# Minibinder variants against a DeoR family transcriptional regulator

The target was a DeoR family transcriptional regulator from Alphaproteobacteria.

Target sequence: MLNSSRKALLLDRLTRDGQLVVASLSAELGVSEDTLRRDLRELAVQGKLVRVHGGAVPASPTHVSLDRRRALHAEDKQGLAQVAADLIADGMIVLVDGGTTHMHIAAALPLTRRATVVTHSPGLAASFEFHVGIDVVLIGGRIFRHSMVALGPEAGLAFAKVKADLCLLGVTGLHPAHGLTTGDPGEAEIKQIMVEAAAETAVLVTADKIGQISPWRIAPLEALSTLVSHGDRPDWLPPSVHHVKV

Starting binder sequence: MTIEEYAKIRTAQYLERRGSESLDEEEVRLLESYIRRYEEMKASGEITGENERYFRLKAVKDFFRAIDALRAAR

Modelled complex:
């Protein structure tokens, strides 16, 4: 049996059986256990399975699970994005942070809207392709691939020059004692600047962010003007913060 | 929209949850001071048609942050 044909058979059996047992396959295929172990090592190097004592199991779907997490709450994100689109009035200058929720804003925004959108997210900037009335300002810099936004001092200086009406801010945590937080210090620096450059800040959150604390502080809750979420108003939200329940 | 109109909208939103139907006298004076500062900036030319919205939003936001602090201290 050709080496490539045997490896394909092993992957088919892994899919069928949920595991590979070297001793059983050796007996079935008439191939030495050492030969099968070599095949499993090569397939594991390729990331197609995980070697265990006596055989193999399927590779973790961690990368596929990340893609599925991006689709998670898609309808919830569409509802949040509709409220955000309603906050963008004609003539506004709006800073728009990156994030999977914010990627839905363009679809919810009327094609006739006239505004300026300033963003460091290339994907978000591209999402306004058909909004001929939106003046899109893309802030560049070194891309942080975790969130696909530009970071660094040049991006920060560019945001700081804007007197924006509104910031649509992405956060990973919203907490009564720790305020608005995020998971990366370079993102936190840019987000701090975005909050300071805008007259008002709105945050769109899925329920999993409420009550959470990430390591890097962006701003106190008092910097927030509007919170958009699906649940009831958090009882710890400052009274001046407007809450929109989707 | 004028600063007064915007302040009315935000005041209604603020009061809706608190069972209060109005700002008290100290709070009204505070609001009037933020509006006065805004109008002074318009008269001086610091506020123009291009930035008028920014300063209107900022003045009203700053007032409500001050109201939160004032009420928390009571």
């Amino acid at each position: 049996m050709l080496n490539s044909s045997r490896k394909a058979l092993l992957l088919d059996r892994l899919t069928r059986d949920g595991q590979l047992v070297v001793a059983s396959l050796s007996a079935e295929l008439g191939v030495s256990e050492d030969t099968l172990r070599r095949d499993l090592r090569e397939l594991a190097v390729q990331g197609k399975l995980v070697r265990v004592h006596g055989g193999a199991v399927p590779a973790s779907p961690t990368h596929v699970s990340l893609d599925r997490r991006r689709a998670l709450h898609a309808e919830d994100k569409q509802g949040l994005a509709q409220v955000a689109a309603d906050l963008i009035a004609d003539g506004m200058i709006v800073l728009v942070d990156g994030g999977t929720t914010h990627m839905h804003i363009a679809a919810a925004l009327p094609l006739t809207r006239r505004a300026t959108v300033v963003t460091h997210s290339p994907g978000l900037a591209a999402s306004f392709e058909f909004h001929v009335g939106i003046d899109v300002v893309l802030i560049g810099g070194r891309i942080f691939r975790h969130s696909m936004v530009a970071l660094g001092p040049e991006a920060g200086l560019a945001f700081a020059k804007v007197k924006a009406d509104l910031c649509l801010l992405g956060v990973t945590g919203l907490h009564p004692a720790h305020g608005l937080t995020t998971g990366d210090p370079g993102e936190a620096e840019i987000k701090q600047i975005m909050v300071e450059a805008a007259a008002e800040t709105a945050v769109l959150v899925t329920a999993d962010k409420i009550g959470q604390i990430s390591p890097w502080r962006i701003a106190p809750l008092e910097a927030l003007s509007t919170l958009v979420s699906h649940g009831d108003r958090p009882d710890w939200l400052p009274p001046s913060v407007h809450h929109v329940k989707v | 929209m004028t600063i007064e109109e915007y302040a009315k909208i935000r005041t209604a939103q603020y009061l809706e949850r608190r069972g209060s139907e109005s700002l008290d006298e100290e709070e009204v004076r505070l609001l009037e001071s933020y509006i006065r500062r805004y109008e002074e900036m318009k008269a001086s030319g610091e506020i123009t048609g291009e930035n008028e919205r920014y300063f209107r939003l900022k003045a009203v936001k700053d007032f409500f942050r001050a109201i939160d602090a004032l009420r928390a201290a009571r």

Nothing here rests on experiment; the structures and binding outcomes are all predictions.

## Step 1: F64->L

With F64->L, in binder helix 3, computed binding went up. Both side chains rested against target S240, but with leucine in place, neighbouring binder R65 also reached target E222. The smaller hydrophobic residue may have let the helix settle more comfortably. This variant became the incumbent.

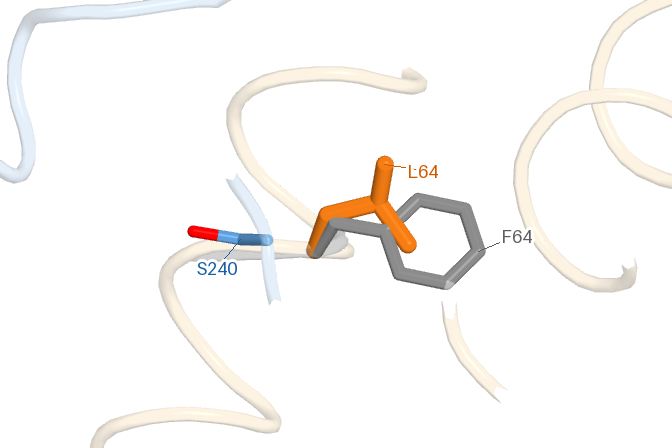
F64->L beside target S240, with the old side chain in gray, the new one in orange and the target in blue. In every panel, a dashed line is a polar contact in that particular model; the description keeps to bonds found in a majority of the models.

## Step 2: K58->Q

Predicted affinity fell sharply with K58->Q, also in helix 3. The lysine had lain against target A199, and without it the binder could not be placed reliably. Its length or its charge near an acidic patch may have mattered, though that contact hardly explained so large a loss. K58 stayed.

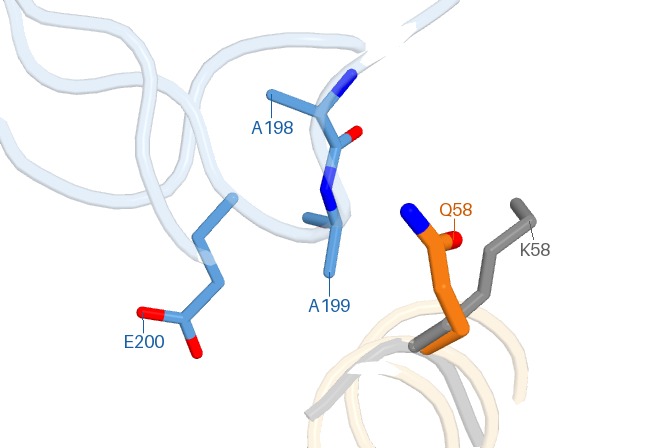
K58->Q laid onto the incumbent's pose, near target A198, A199 and E200.

## Step 3: L57->I

The helix 3 mutation L57->I underperformed badly in silico and was dropped. Leucine had sat against target D165 and E200, whereas isoleucine shifted to A199 and E200. Helix 3 gained other contacts, including a hydrogen bond from binder K61 to target S225, but in helix 1, Y6 lost its hydrogen bond to target E200 and Q13 left target H242. Branching next to the backbone probably altered how the two helices were seated.

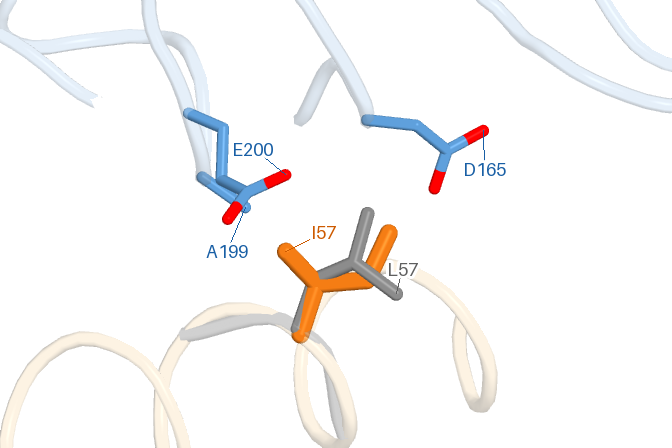
L57->I among target D165, A199 and E200.

## Step 4: R10->H and D68->Y

Combining R10->H in helix 1 with D68->Y in helix 3 gave what was expected to be a much weaker binder. R10 had formed a salt bridge with target E200, while D68 had touched target P239 and hydrogen-bonded to the backbone and side chain of S240. No dependable complex emerged with the two rings in their place. Either mutation could have been responsible, and neither was kept.

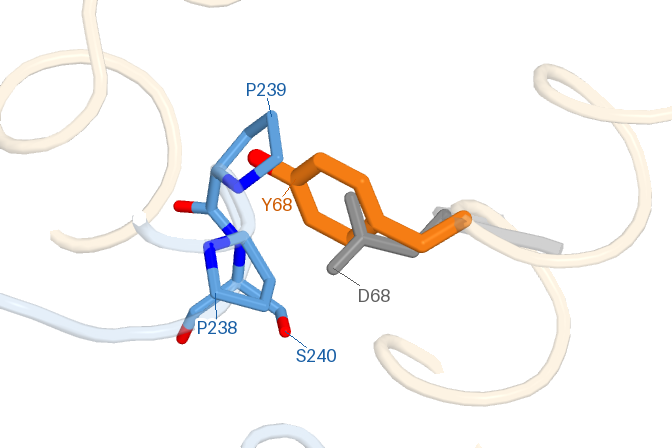
D68->Y superimposed on the incumbent's pose, beside target P238, P239 and S240.

## Step 5: Q13->R and L57->I

Computed binding went down steeply when Q13->R, in helix 1, accompanied L57->I. Q13 had leaned on target H242, and L57 on target D165 and E200; the variant's position was uncertain. Since isoleucine alone had already been costly, little could be concluded about the arginine. The incumbent stood.

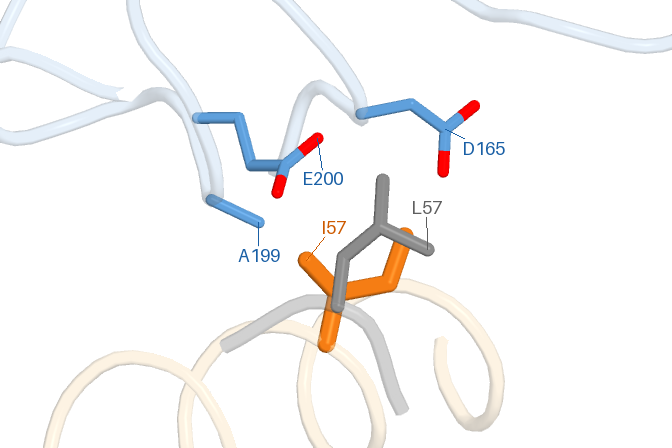
L57->I with target D165, A199 and E200.

## Step 6: L64->Q

The L64->Q variant was predicted to bind far more weakly. Leucine had covered target S240, but glutamine left the binder without a well-defined placement. Taken with the phenylalanine result, this suggested that the position needed a hydrophobic side chain even opposite a serine. L64 was retained.

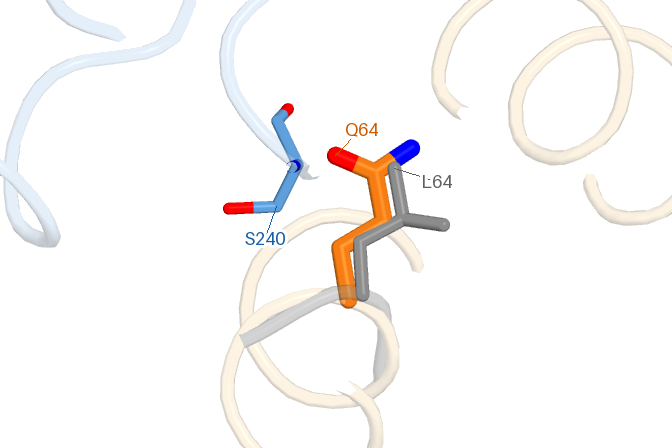
L64->Q laid onto the incumbent's pose, next to target S240.

## Step 7: K61->T

K61->T, in helix 3, brought a large fall in predicted affinity and was discarded. The lysine had reached target A223 and hydrogen-bonded to its backbone, whereas the variant had no convincing bound arrangement. Threonine was probably too short to bridge the gap, and it is also a poorer helix former.

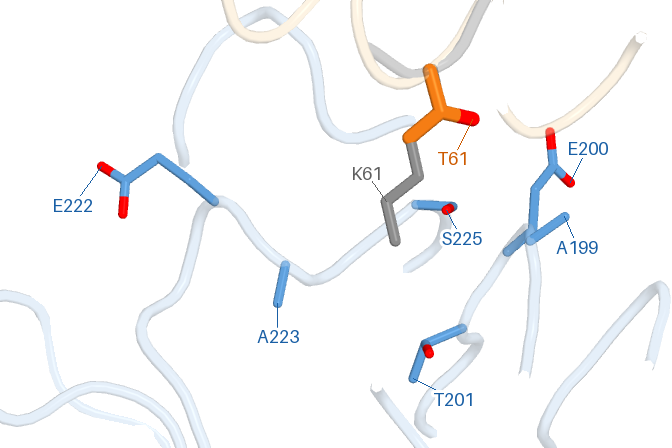
K61->T overlaid on the incumbent's pose, near target E200, E222, A223 and S225.

## Step 8: K58->N and R65->Y

Together, K58->N and R65->Y in helix 3 underperformed by a wide margin in silico. K58 had met target A199, and R65 had lain along target E222, hydrogen-bonding to its backbone. Without these long, basic side chains, no reliable complex formed. The loss echoed K58->Q, so the tyrosine's share was unclear. Both mutations were set aside.

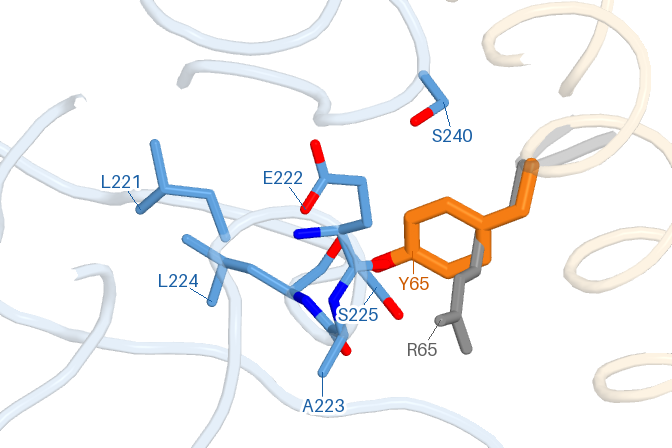
R65->Y laid onto the incumbent's pose, near target E222, A223, S225 and S240.

## Step 9: D68->L

On its own, D68->L sent computed binding far down. The aspartate's hydrogen bonds to target S240 gave way to an uncertain docking. Leucine is of similar size but its side chain cannot accept hydrogen bonds, so those bonds probably anchored this end of helix 3. D68 stayed.

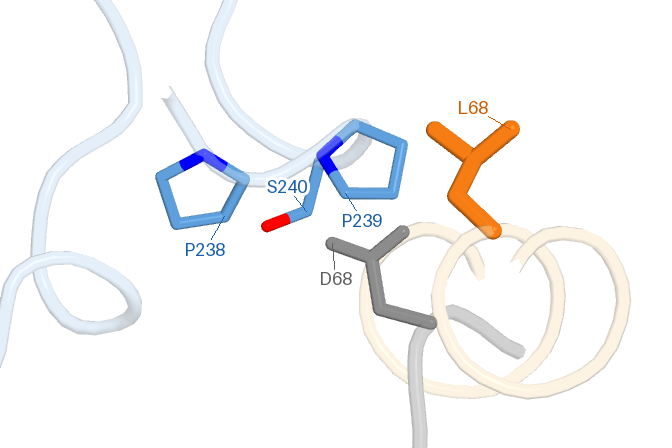
D68->L beside target P238, P239 and S240.

## Step 10: R17->D and F55->Y

With R17->D in helix 1 and F55->Y in helix 3, predicted affinity rose. R17 had held a positive charge close to target R233; aspartate made a salt bridge there instead and hydrogen-bonded to target H242. F55 had made no lasting contact, and tyrosine only grazed target K163. Elsewhere, binder R10 gained a hydrogen bond to the backbone of target S225, R53 a salt bridge to target D165, and L57 a contact with target A199.

The charge reversal seemed the likelier cause, but neither mutation was tested alone. Both passed into the new incumbent.

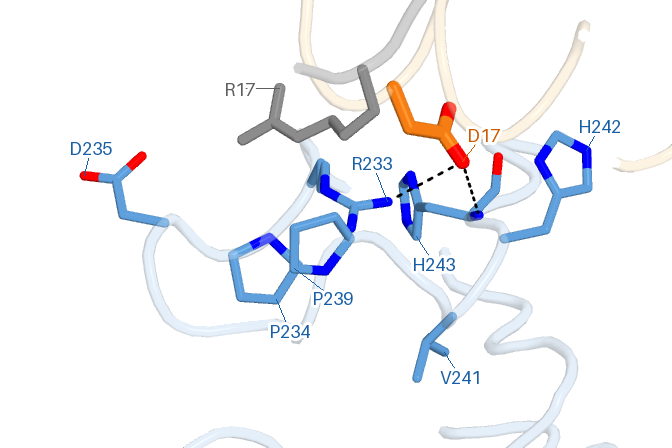
R17->D with target R233, P239, V241 and H242.

## Step 11: R10->G

R10->G was expected to make a far weaker binder and was rejected. Arginine had linked target E200 and the backbone of S225, while glycine held on to nothing, and binder L64 also came away from target S240. Losing that link, perhaps along with some helix stability, appeared to loosen the wider interface.

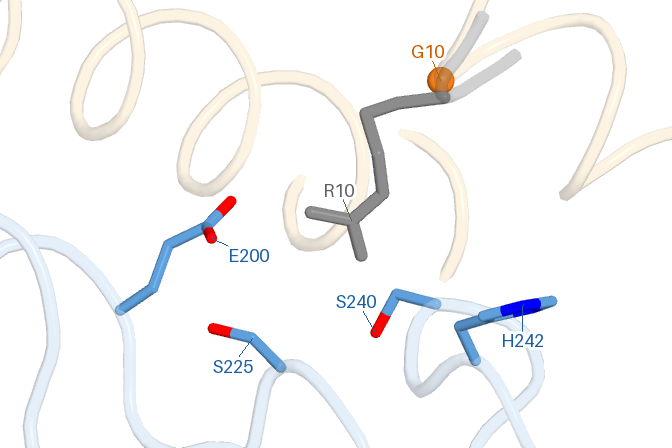
R10->G near target E200, S225, S240 and H242.

## Step 12: Y6->W

Computed binding was essentially unchanged by Y6->W in helix 1. Tyrosine had hydrogen-bonded to target E200, which tryptophan merely brushed. Binder R10 gained a hydrogen bond to the backbone of target S240, and binder L57 lost touch with target A199. The tyrosine's bond was apparently dispensable or compensated. The incumbent kept Y6.

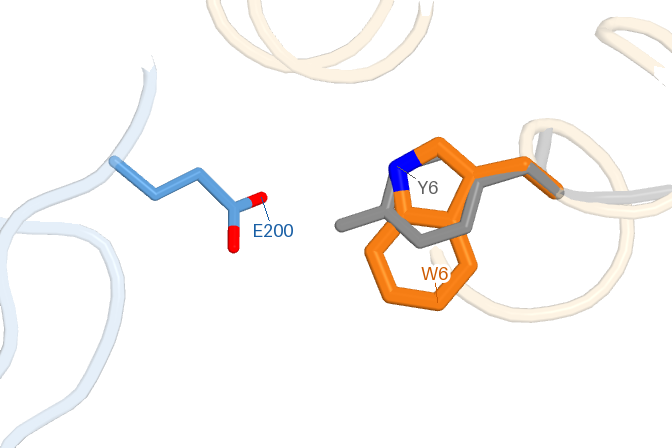
Y6->W beside target E200.

## Step 13: Y55->R and L57->I

Pairing Y55->R with L57->I gave a variant predicted to bind much more weakly. Arginine gave up the tyrosine's faint contact with target K163. Isoleucine kept leucine's target neighbours D165, A199 and E200, but binder K61 gained a hydrogen bond to the backbone of target A199 and binder L64 left target S240. This again suggested that isoleucine disturbed the seating, although the arginine may have contributed. Neither was carried forward.

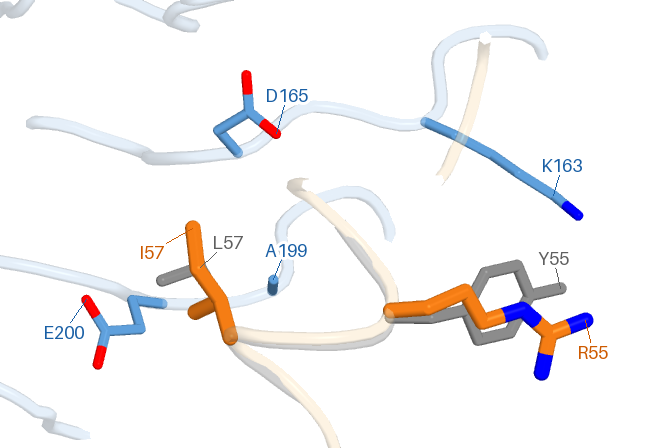
L57->I and Y55->R among target K163, D165, A199 and E200.

## Step 14: R18->A

R18->A, in helix 1, outperformed the incumbent in silico and replaced it. Alanine touched target P239 as arginine had, while binder L57 lost contact with target A199 and binder D68 with target P239. The contacts did not explain the gain. Removing a flexible positive side chain from the region facing target R233 may have helped.

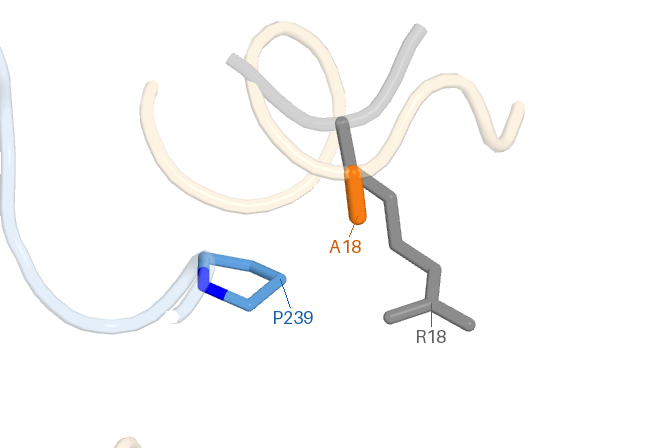
R18->A next to target P239.

## Step 15: D17->N and R65->K

Predicted affinity held about level with D17->N and R65->K. Asparagine stayed against target R233 without the salt bridge, and hydrogen-bonded to the backbone of target P239 and V241. Lysine remained on target E222 but lost arginine's backbone hydrogen bond. Gains and losses may have cancelled, or avoiding a positive charge at binder position 17 may have mattered more than pairing charges. The incumbent was unchanged.

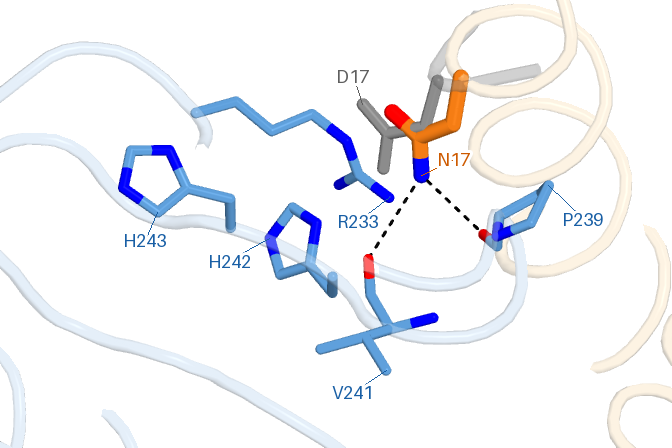
D17->N with target R233, P239, V241 and H242.

## Step 16: Y54->H

The helix 3 variant Y54->H was expected to bind about as well as the incumbent. Histidine preserved the contacts with target K163 and A199 and the main-chain hydrogen bond to target D165, and traded packing against target A164 for a hydrogen bond to its backbone. Either ring seemed to fit, and Y54 remained.

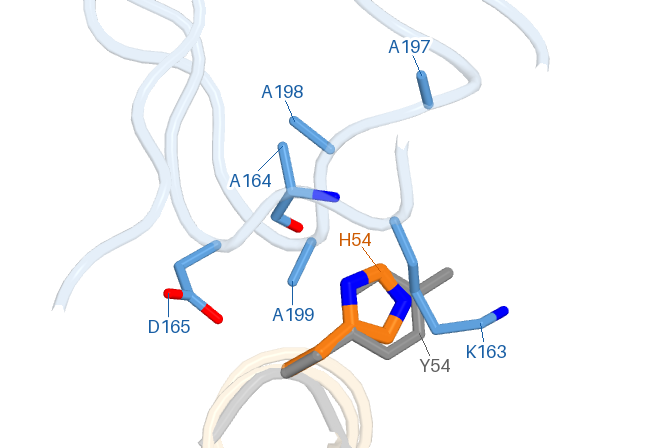
Y54->H among target K163, A164, D165 and A199.

## The final design and what the target wants

The best design came from step 14 and carried R17->D, R18->A, F55->Y and F64->L. It was predicted to bind far more tightly than the start.

Final binder sequence: MTIEEYAKIRTAQYLEDAGSESLDEEEVRLLESYIRRYEEMKASGEITGENERYYRLKAVKDFLRAIDALRAAR

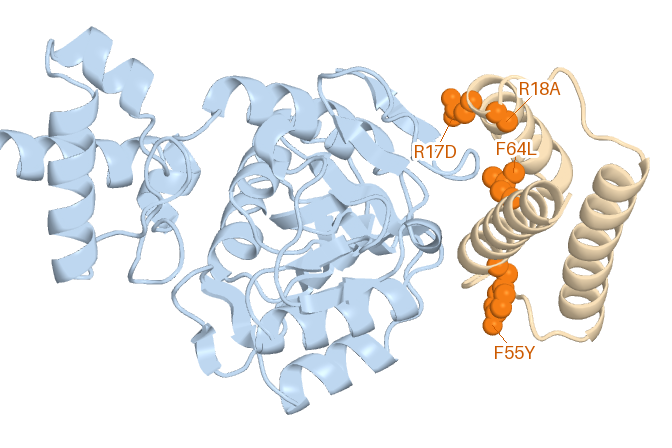
The final complex, with the target in pale blue, the binder in pale orange and side chains that differ from the start as orange spheres.

The predictions favored a largely polar interface built on binder helices 1 and 3. In helix 1, that meant arginine at 10 to pair with target E200 and reach the S225 backbone, aspartate or asparagine at 17 opposite target R233, and alanine over arginine at 18 against target P239.

In helix 3, they favored leucine at 57 over target D165 and E200, long lysines at 58 and 61 reaching target A199 and A223, a moderately sized hydrophobic residue at 64, and aspartate at 68 to hydrogen-bond with target S240. Binder positions 6 and 54 accepted another aromatic ring, and 65 took lysine in a paired change. The needs of positions 13 and 55 were never isolated, and binder Y14 and R53 contacted the target but were not varied.

The predictions argued against isoleucine at binder position 57, shorter neutral residues at 10, 58 or 61, glutamine at 64, a hydrophobic residue at 68 and, more tentatively, positive charge facing target R233.